Client: The target is thiamine biosynthesis protein ThiS from Flavobacteriaceae.

Target sequence: MITIQVNDKTQTFLENLTVYQLIGQLNIQTNGIAVAVNNDVISKPNWETRELVDQDNILIIKSTQGG

Starting minibinder: DGEWVTLVLDLKKGKEVSGGKFISVYLSSITLSSAKSITLEPIFPVDGDLVLYKLKAKDGNKEQTLFVLIEKNVEVKPSVDKDGNVIIKYRVLN

Folding the sequences together gives this model.
């Protein structure tokens, strides 16, 4: 199990979690978002290969100008 | 070109999501309560005609990272005011 922060919320997941899997498990739409891990932005092609570890800080960045 | 709009960010509020017309600002965590300098760099375009920028606010060895999501047709001028607040001036380009 790993414990990570996602937008300042602490959550627990199985080990070997990737950014791609995190987004899927949280049911987040991928259009118009960016993801940073420990202030390092992970481009969309690299979501599948970026593994998360215990105590990672994840920021889901999306537009607030929806409408 | 549109008129300049000024957005003032109070770093003491930390994780507050701030925004204005055409701009959204995210903070990861509070590491800095006031800034002496800033840098802004584009990272990459994001779906929906947006560009992601990384803004670093610094005071000596301390720094605060902000992520700024801005529409492609917007010009941005970052600065620091005399009280150490991060200032983002922006305008729509025609």
């Amino acid at each position: 199990m790993i414990t990570i922060q996602v937008n300042d919320k602490t959550q627990t997941f199985l080990e070997n979690l990737t950014v791609y899997q995190l987004i899927g498990q949280l049911n987040i739409q991928t259009n118009g978002i960016a993801v940073a891990v420990n202030n390092d932005v992970i481009s969309k092609p690299n979501w599948e290969t970026r593994e998360l570890v215990d105590q990672d800080n994840i920021l889901i960045i999306k537009s607030t100008q929806g409408g | 070109d549109g008129e300049w709009v000024t957005l003032v960010l109070d770093l003491k509020k930390g994780k507050e999501v701030s925004g204005g017309k055409f701009i959204s600002v995210y903070l990861s965590s509070i590491t800095l309560s006031s800034a002496k300098s800033i840098t802004l760099e584009p990272i990459f375009p994001v779906d929906g005609d947006l560009v992601l920028y990384k803004l670093k606010a610094k005071d000596g060895n301390k720094e605060q990272t902000l992520f700024v999501l801005i529409e492609k047709n917007v010009e941005v001028k970052p600065s620091v005011d005399k009280d150490g607040n991060v200032i983002i001036k922006y305008r729509v380009l025609n």

Consultant: All structures and binding effects here are predicted by computation, and none is measured.

Client: What does Y26L+F44I+L50H do? Binder Y26 rests against target I61 and K62, hydrogen-bonding to the K62 backbone. Binder F44 touches target V41 and S43, while binder L50 grazes target G32 and S63.

Consultant: It is predicted to be neutral, so the start remains the working design. L26 touches target N7 instead, I44 keeps target V41, and H50 grazes target S63. Binder S24 and S28 each lose a hydrogen bond. The contacts don't explain why these losses are tolerated.

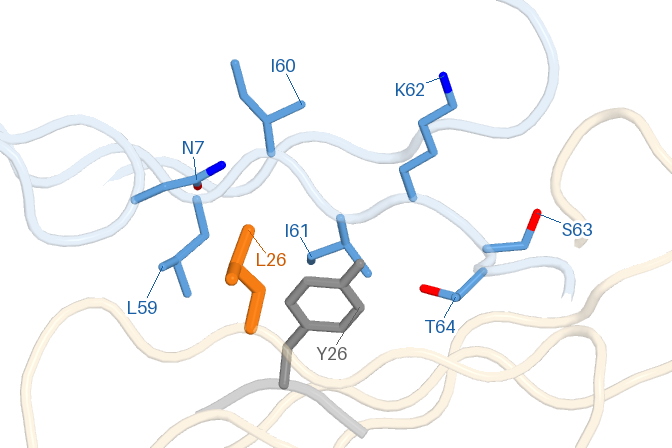
Y26L near target N7, I61 and K62, with the old side chain gray, the new one orange and target residues blue. Each close-up shows one of several predicted models, with close polar atoms joined by dashes; the discussion ignores those that don't recur across predictions.

Client: And V46S+L50F+T65R? Binder V46 lies against target G32 and I33, L50 skims target G32 and S63, and T65 meets target N39.

Consultant: This variant comes out behind in the prediction and is dropped. It has no reliable modelled placement, so new contacts are unknown. Losing valine's nonpolar contact could matter, as could either bulkier replacement.

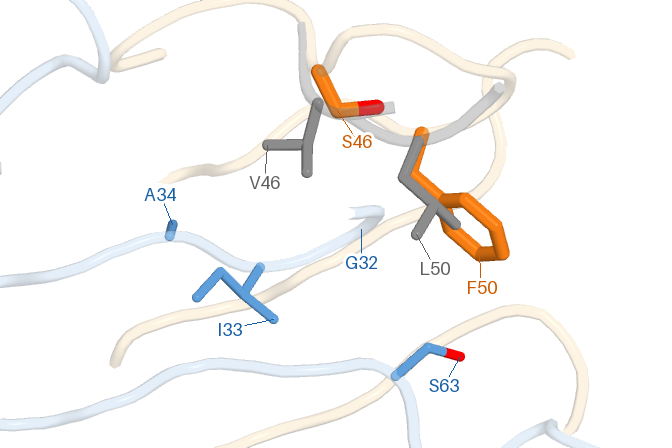
V46S+L50F overlaid on the working design's pose, beside target G32, I33 and S63.

Client: What about L40Q, on binder strand 4, where the leucine has no consistent target contact?

Consultant: Predicted affinity is much higher, and this becomes the working design. Q40 also stays off the target, but binder S29 gains a hydrogen bond to target N57, and binder L50 settles against target G32. The effect is presumably indirect, perhaps through a shift in the binder's sheet.

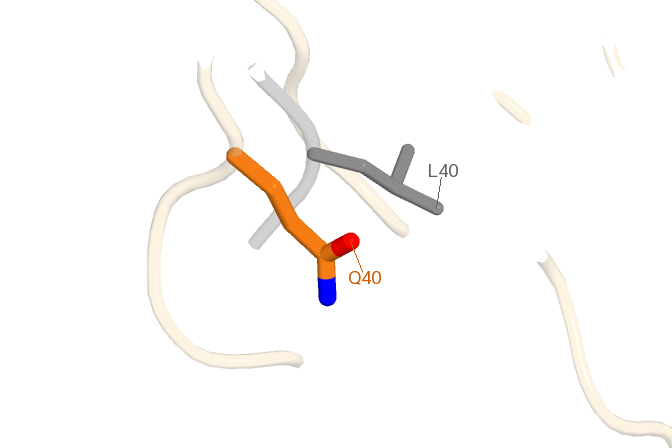
L40Q, with no target residue close enough to draw.

Client: Binder F22 sits in a loop against target Q65. How does F22G fare?

Consultant: Predicted binding is about the same, and the change is not kept. G22 gives up that contact, and binder L52 loses target A34. The ring apparently contributes little.

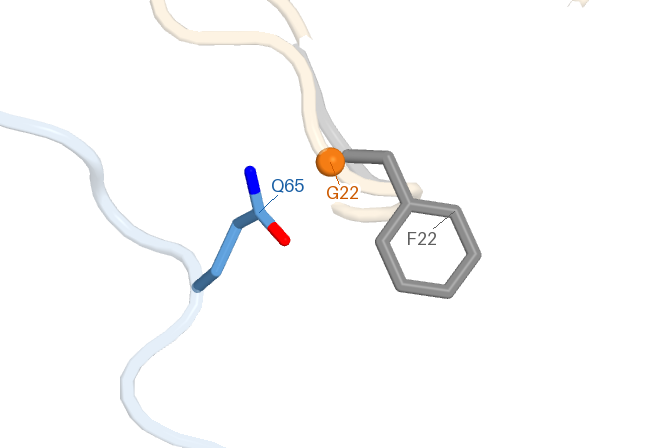
F22G beside target Q65.

Client: On strand 6, binder L69 touches target I61, K62 and S63. What happens with L69F?

Consultant: It is predicted to weaken binding, so leucine stays. The ring keeps those partners and reaches target G32 and I33, but binder V46 loses both, and binder Y26 loses target L59. The larger side chain may simply displace its neighbours.

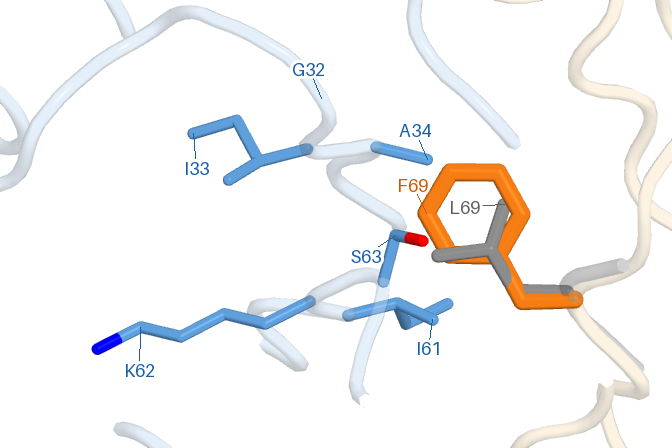
L69F among target G32, I33, I61, K62 and S63.

Client: How about V46E+F67L? Binder V46 covers target G32 and I33, while F67, on strand 6, spans target A36, N39, V41, L59 and I61.

Consultant: The pair is predicted to bind far worse and is set aside. No dependable bound arrangement emerges. A charge at a nonpolar contact and a smaller side chain on a broad patch could both hurt, but this variant cannot separate them.

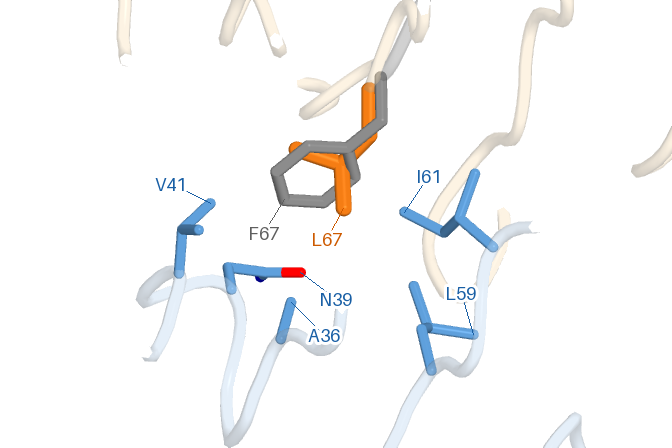
F67L with target A36, N39, V41, L59 and I61.

Client: What does L69S do to the leucine's contacts with target I61, K62 and S63?

Consultant: Predicted affinity is lower, and the working design stands. S69 hydrogen-bonds to the target K62 backbone but gives up the nonpolar contacts. Despite gains elsewhere, binder K15 loses its salt bridge to target D8, and binder S24 its hydrogen bonds to target T64. Taken with L69F, this suggests that a medium-sized hydrophobic residue fits best.

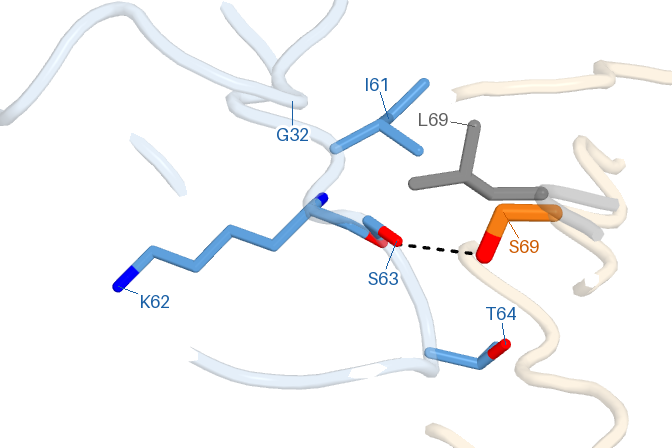
L69S near target I61, K62, S63 and T64.

Client: Binder D47, in a loop, forms a salt bridge with target K44. What about D47V?

Consultant: That change is predicted to be strongly deleterious and is discarded. The binder's position becomes uncertain. Valine cannot pair with lysine's positive charge, which is the likely cost.

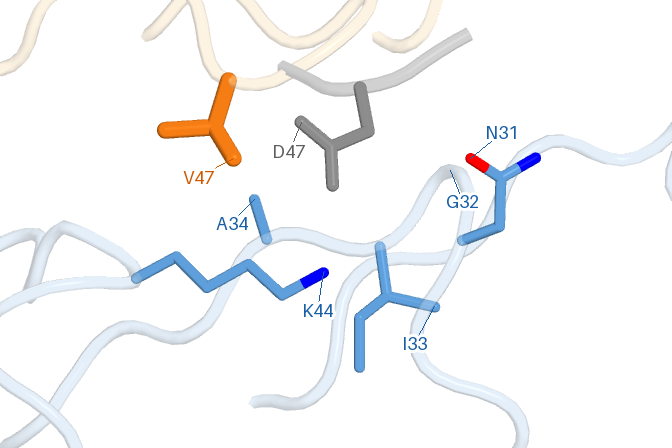
D47V overlaid on the working design's pose, near target N31, G32 and K44.

Client: And F44K+D47T? Binder F44 leans on target V41, and binder D47 pairs with target K44.

Consultant: It comes out far behind in the prediction, so neither change stays. The binder's new lysine still touches target V41, and T47 hydrogen-bonds to the target G32 backbone, but the salt bridge is gone. That fits a need for the negative charge, although the added lysine may share the blame.

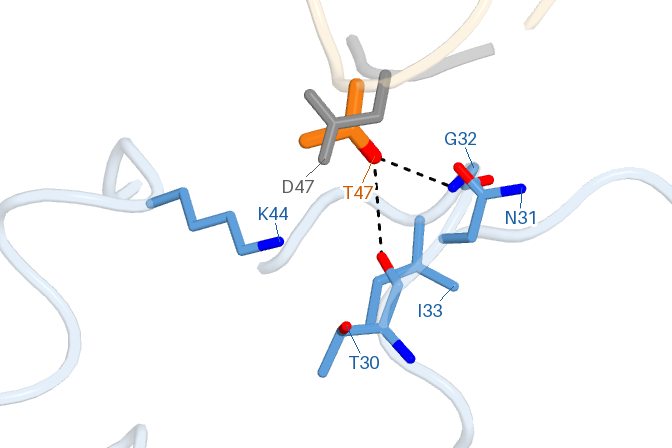
D47T near target N31, G32, I33 and K44.

Client: What does F67L do alone, replacing the ring that spans target A36, N39, V41, L59 and I61?

Consultant: Predicted affinity is much lower, so F67 is retained. Of those partners, L67 reaches only I61, and binder Y26 loses target L59. Being hydrophobic seems insufficient: this patch probably needs the ring's broad, flat surface. This change could by itself account for the V46E+F67L result.

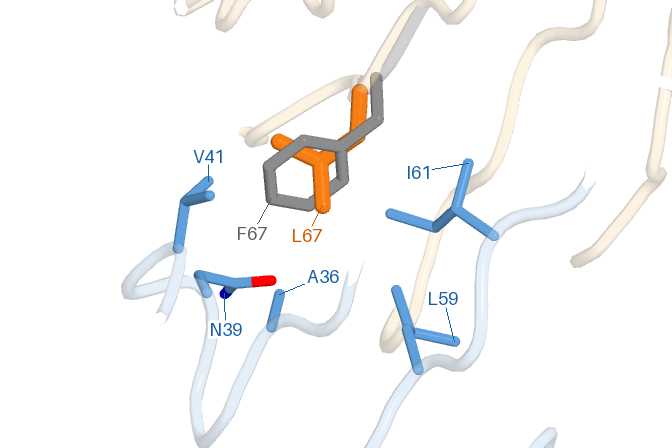
F67L facing target A36, N39, V41, L59 and I61.

Client: How does F44M+L52Y+L69F fare? Binder F44 touches target V41; L52, on strand 5, meets target A34, V41 and I61; and L69 meets target I61, K62 and S63.

Consultant: These changes are predicted to weaken binding greatly and are left out. The modelled complex is too uncertain to read contacts from. L69F is already unfavorable alone, and another ring near target I61 may add crowding.

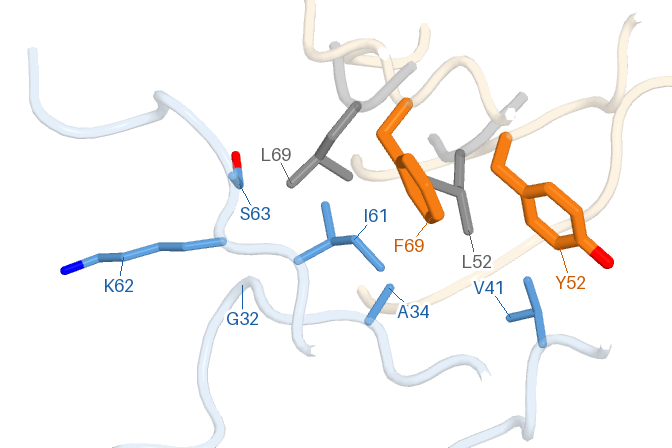
L52Y+L69F around target A34, V41, I61 and K62.

Client: What of K15R+F44L+K54S? Binder loop residue K15 forms a salt bridge with target D8, F44 contacts target V41, and K54, on strand 5, hydrogen-bonds to the target N39 backbone.

Consultant: The variant is predicted to bind worse and is not adopted. R15 preserves the salt bridge and L44 the nonpolar contact, whereas S54 no longer reaches the target. The lost hydrogen bond is a plausible cause, though it is not isolated.

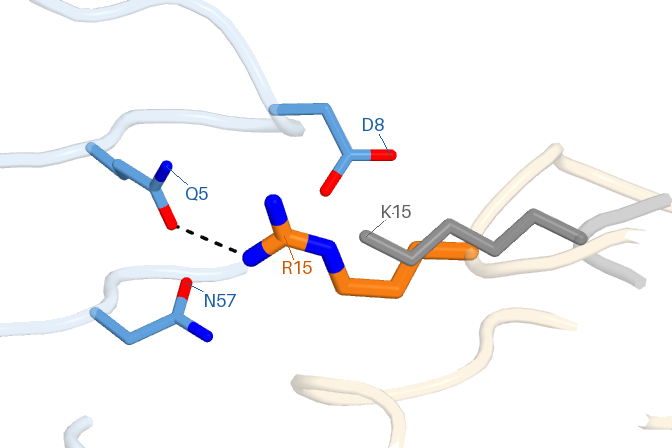
K15R beside target Q5, D8 and N57.

Client: And F22G+S34K+V74S? Binder F22 touches target Q65, while binder S34, in a loop, and V74, on strand 7, have no lasting target contact.

Consultant: This one comes out ahead in the prediction and becomes the working design, retaining L40Q. None of the new residues engages the target, but binder T65 gains a hydrogen bond to target N39. F22G alone is predicted to be neutral, so the other changes, or the combination, probably act indirectly.

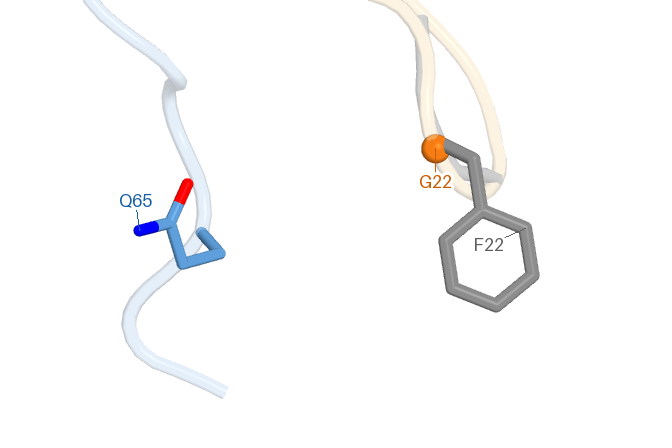
F22G next to target Q65.

Client: What about G14P+E16Y+L50F? Binder loop residues G14 and E16 have no regular target partner, and L50, on strand 5, rests on target G32.

Consultant: The combination is predicted to be deleterious, leaving the working design as it is. P14 stays off the target, Y16 brushes target T64, and F50 meets target S63 instead of G32. Binder S24 loses a hydrogen bond to target T64. Either the altered loop or the bulkier ring could be responsible.

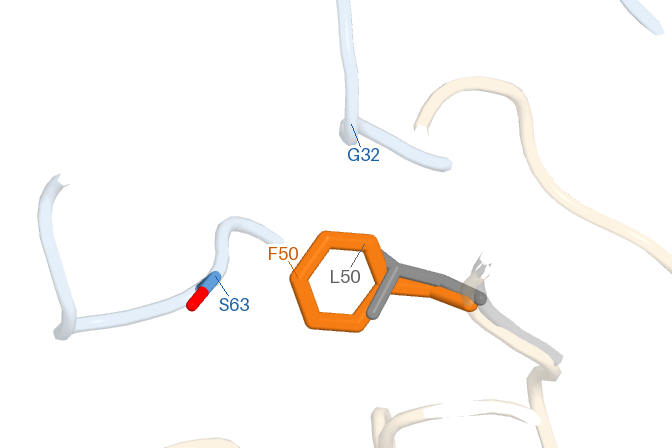
L50F with target G32 and S63.

Client: How does I30P+P42N turn out? Neither binder I30, in a loop, nor P42, on strand 4, holds a target contact.

Consultant: It is predicted to strengthen binding, and both changes join the working design. Neither new residue engages the target. The backbone of binder S29 now hydrogen-bonds to target N39, while binder T65 loses its bond there. Proline restricts the backbone, so adding one may steady the loop, and removing one may suit the strand.

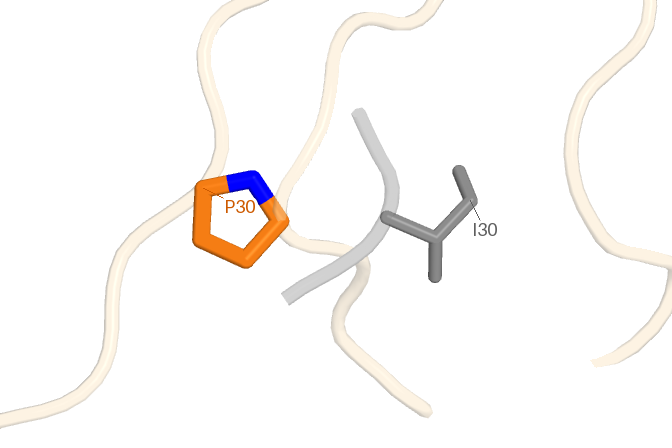
I30P, with no target residue within drawing range.

Client: What happens with F44I+F67V? Binder F44 meets target V41, and F67 covers target A36, N39, V41, L59 and I61.

Consultant: Predicted affinity is far lower, and the pair is rejected. There is no trustworthy bound model. F67V is the likelier cause, since F44I appears in a neutral variant and valine is even smaller than the poorly tolerated leucine.

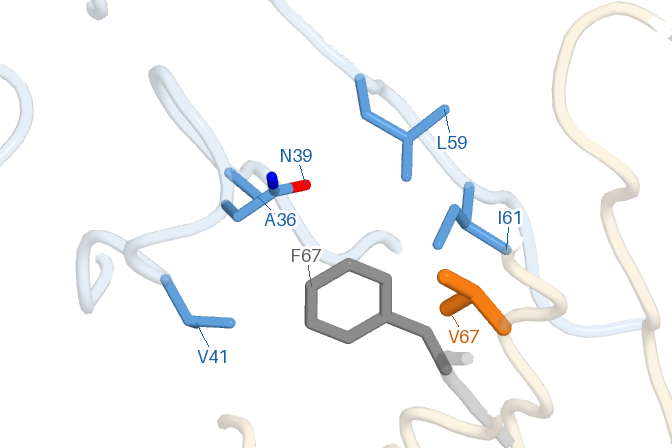
F67V with target A36, N39, V41, L59 and I61.

Client: And N42E+F44Y+L52V? Binder N42 has no stable target partner, F44 touches target V41, and L52 now touches target V41 and I61.

Consultant: It comes out level in the prediction, so the working design is unchanged. E42 stays clear, Y44 keeps target V41, and V52 only skims target A34 and I61. Binder T65 regains its hydrogen bond to target N39. These positions may have some latitude, or the effects may cancel.

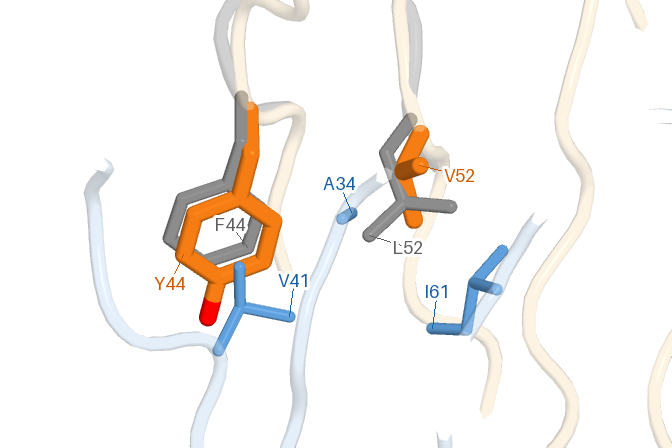
F44Y+L52V near target A34, V41 and I61.

Client: What about K21G+Y26F+F67Y? Binder loop residue K21 grazes target Q65. Y26, on strand 3, touches target L59, I61 and K62, hydrogen-bonding to the K62 backbone. F67 spans target A36, N39, V41, L59 and I61.

Consultant: This variant is predicted to bind worse and is not kept. G21 leaves the target, and F26 keeps its partners but lacks the hydrogen bond. Y67 hydrogen-bonds to target N39 and retains L59 and I61 but loses A36 and V41, while binder S29 loses its bond to target N39. The added hydroxyl may shift the ring, though the other changes could contribute.

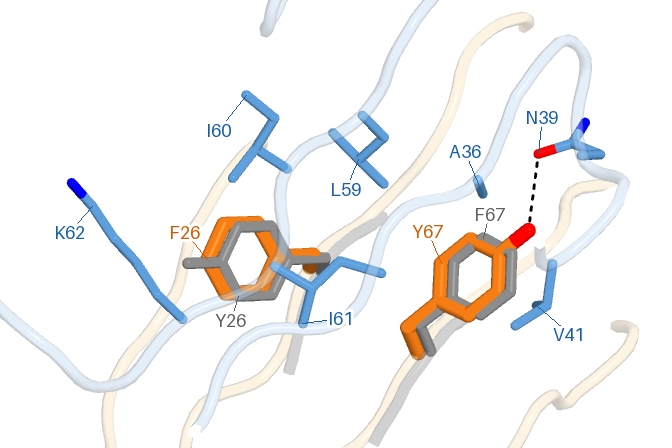
Y26F+F67Y among target A36, N39, V41, L59, I61 and K62.

Client: Which design is best overall?

Consultant: The one carrying F22G+I30P+S34K+L40Q+P42N+V74S, which is predicted to bind far better than the start, with a confidently modelled interface.

Its sequence: DGEWVTLVLDLKKGKEVSGGKGISVYLSSPTLSKAKSITQENIFPVDGDLVLYKLKAKDGNKEQTLFVLIEKNSEVKPSVDKDGNVIIKYRVLN

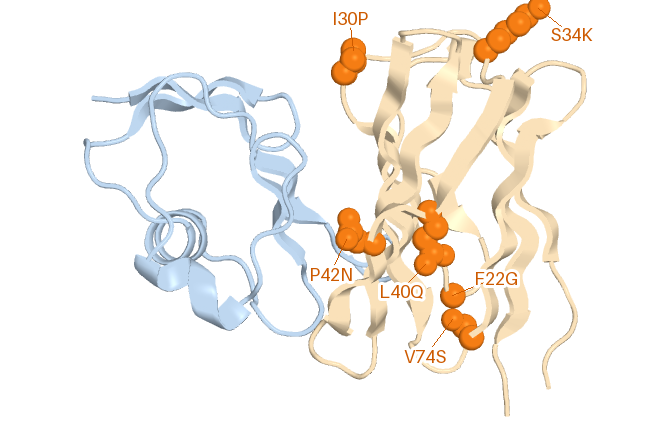
The whole final complex, with the target pale blue, the binder pale orange and side chains that differ from the start as orange spheres.

Client: So what does this target want from a binder?

Consultant: The predictions favor phenylalanine at binder position 67, covering the largely hydrophobic patch of target A36, N39, V41, L59 and I61. They also favor leucine at 69 against target I61 and K62, and aspartate at 47 opposite target K44. Avoid shrinking 67, removing the charge at 47, or making 69 either aromatic or small and polar.

Less certainly, because the evidence comes from combined changes, they favor modest nonpolar residues at binder 46 and 52, no phenylalanine at 50, and lysine at 54 to reach the target N39 backbone. Binder 44 appears to accept isoleucine or tyrosine against target V41.

None of the retained replacements makes steady contact with the target. The predictions therefore favor preserving the main contacts while varying the strands and loops that support them.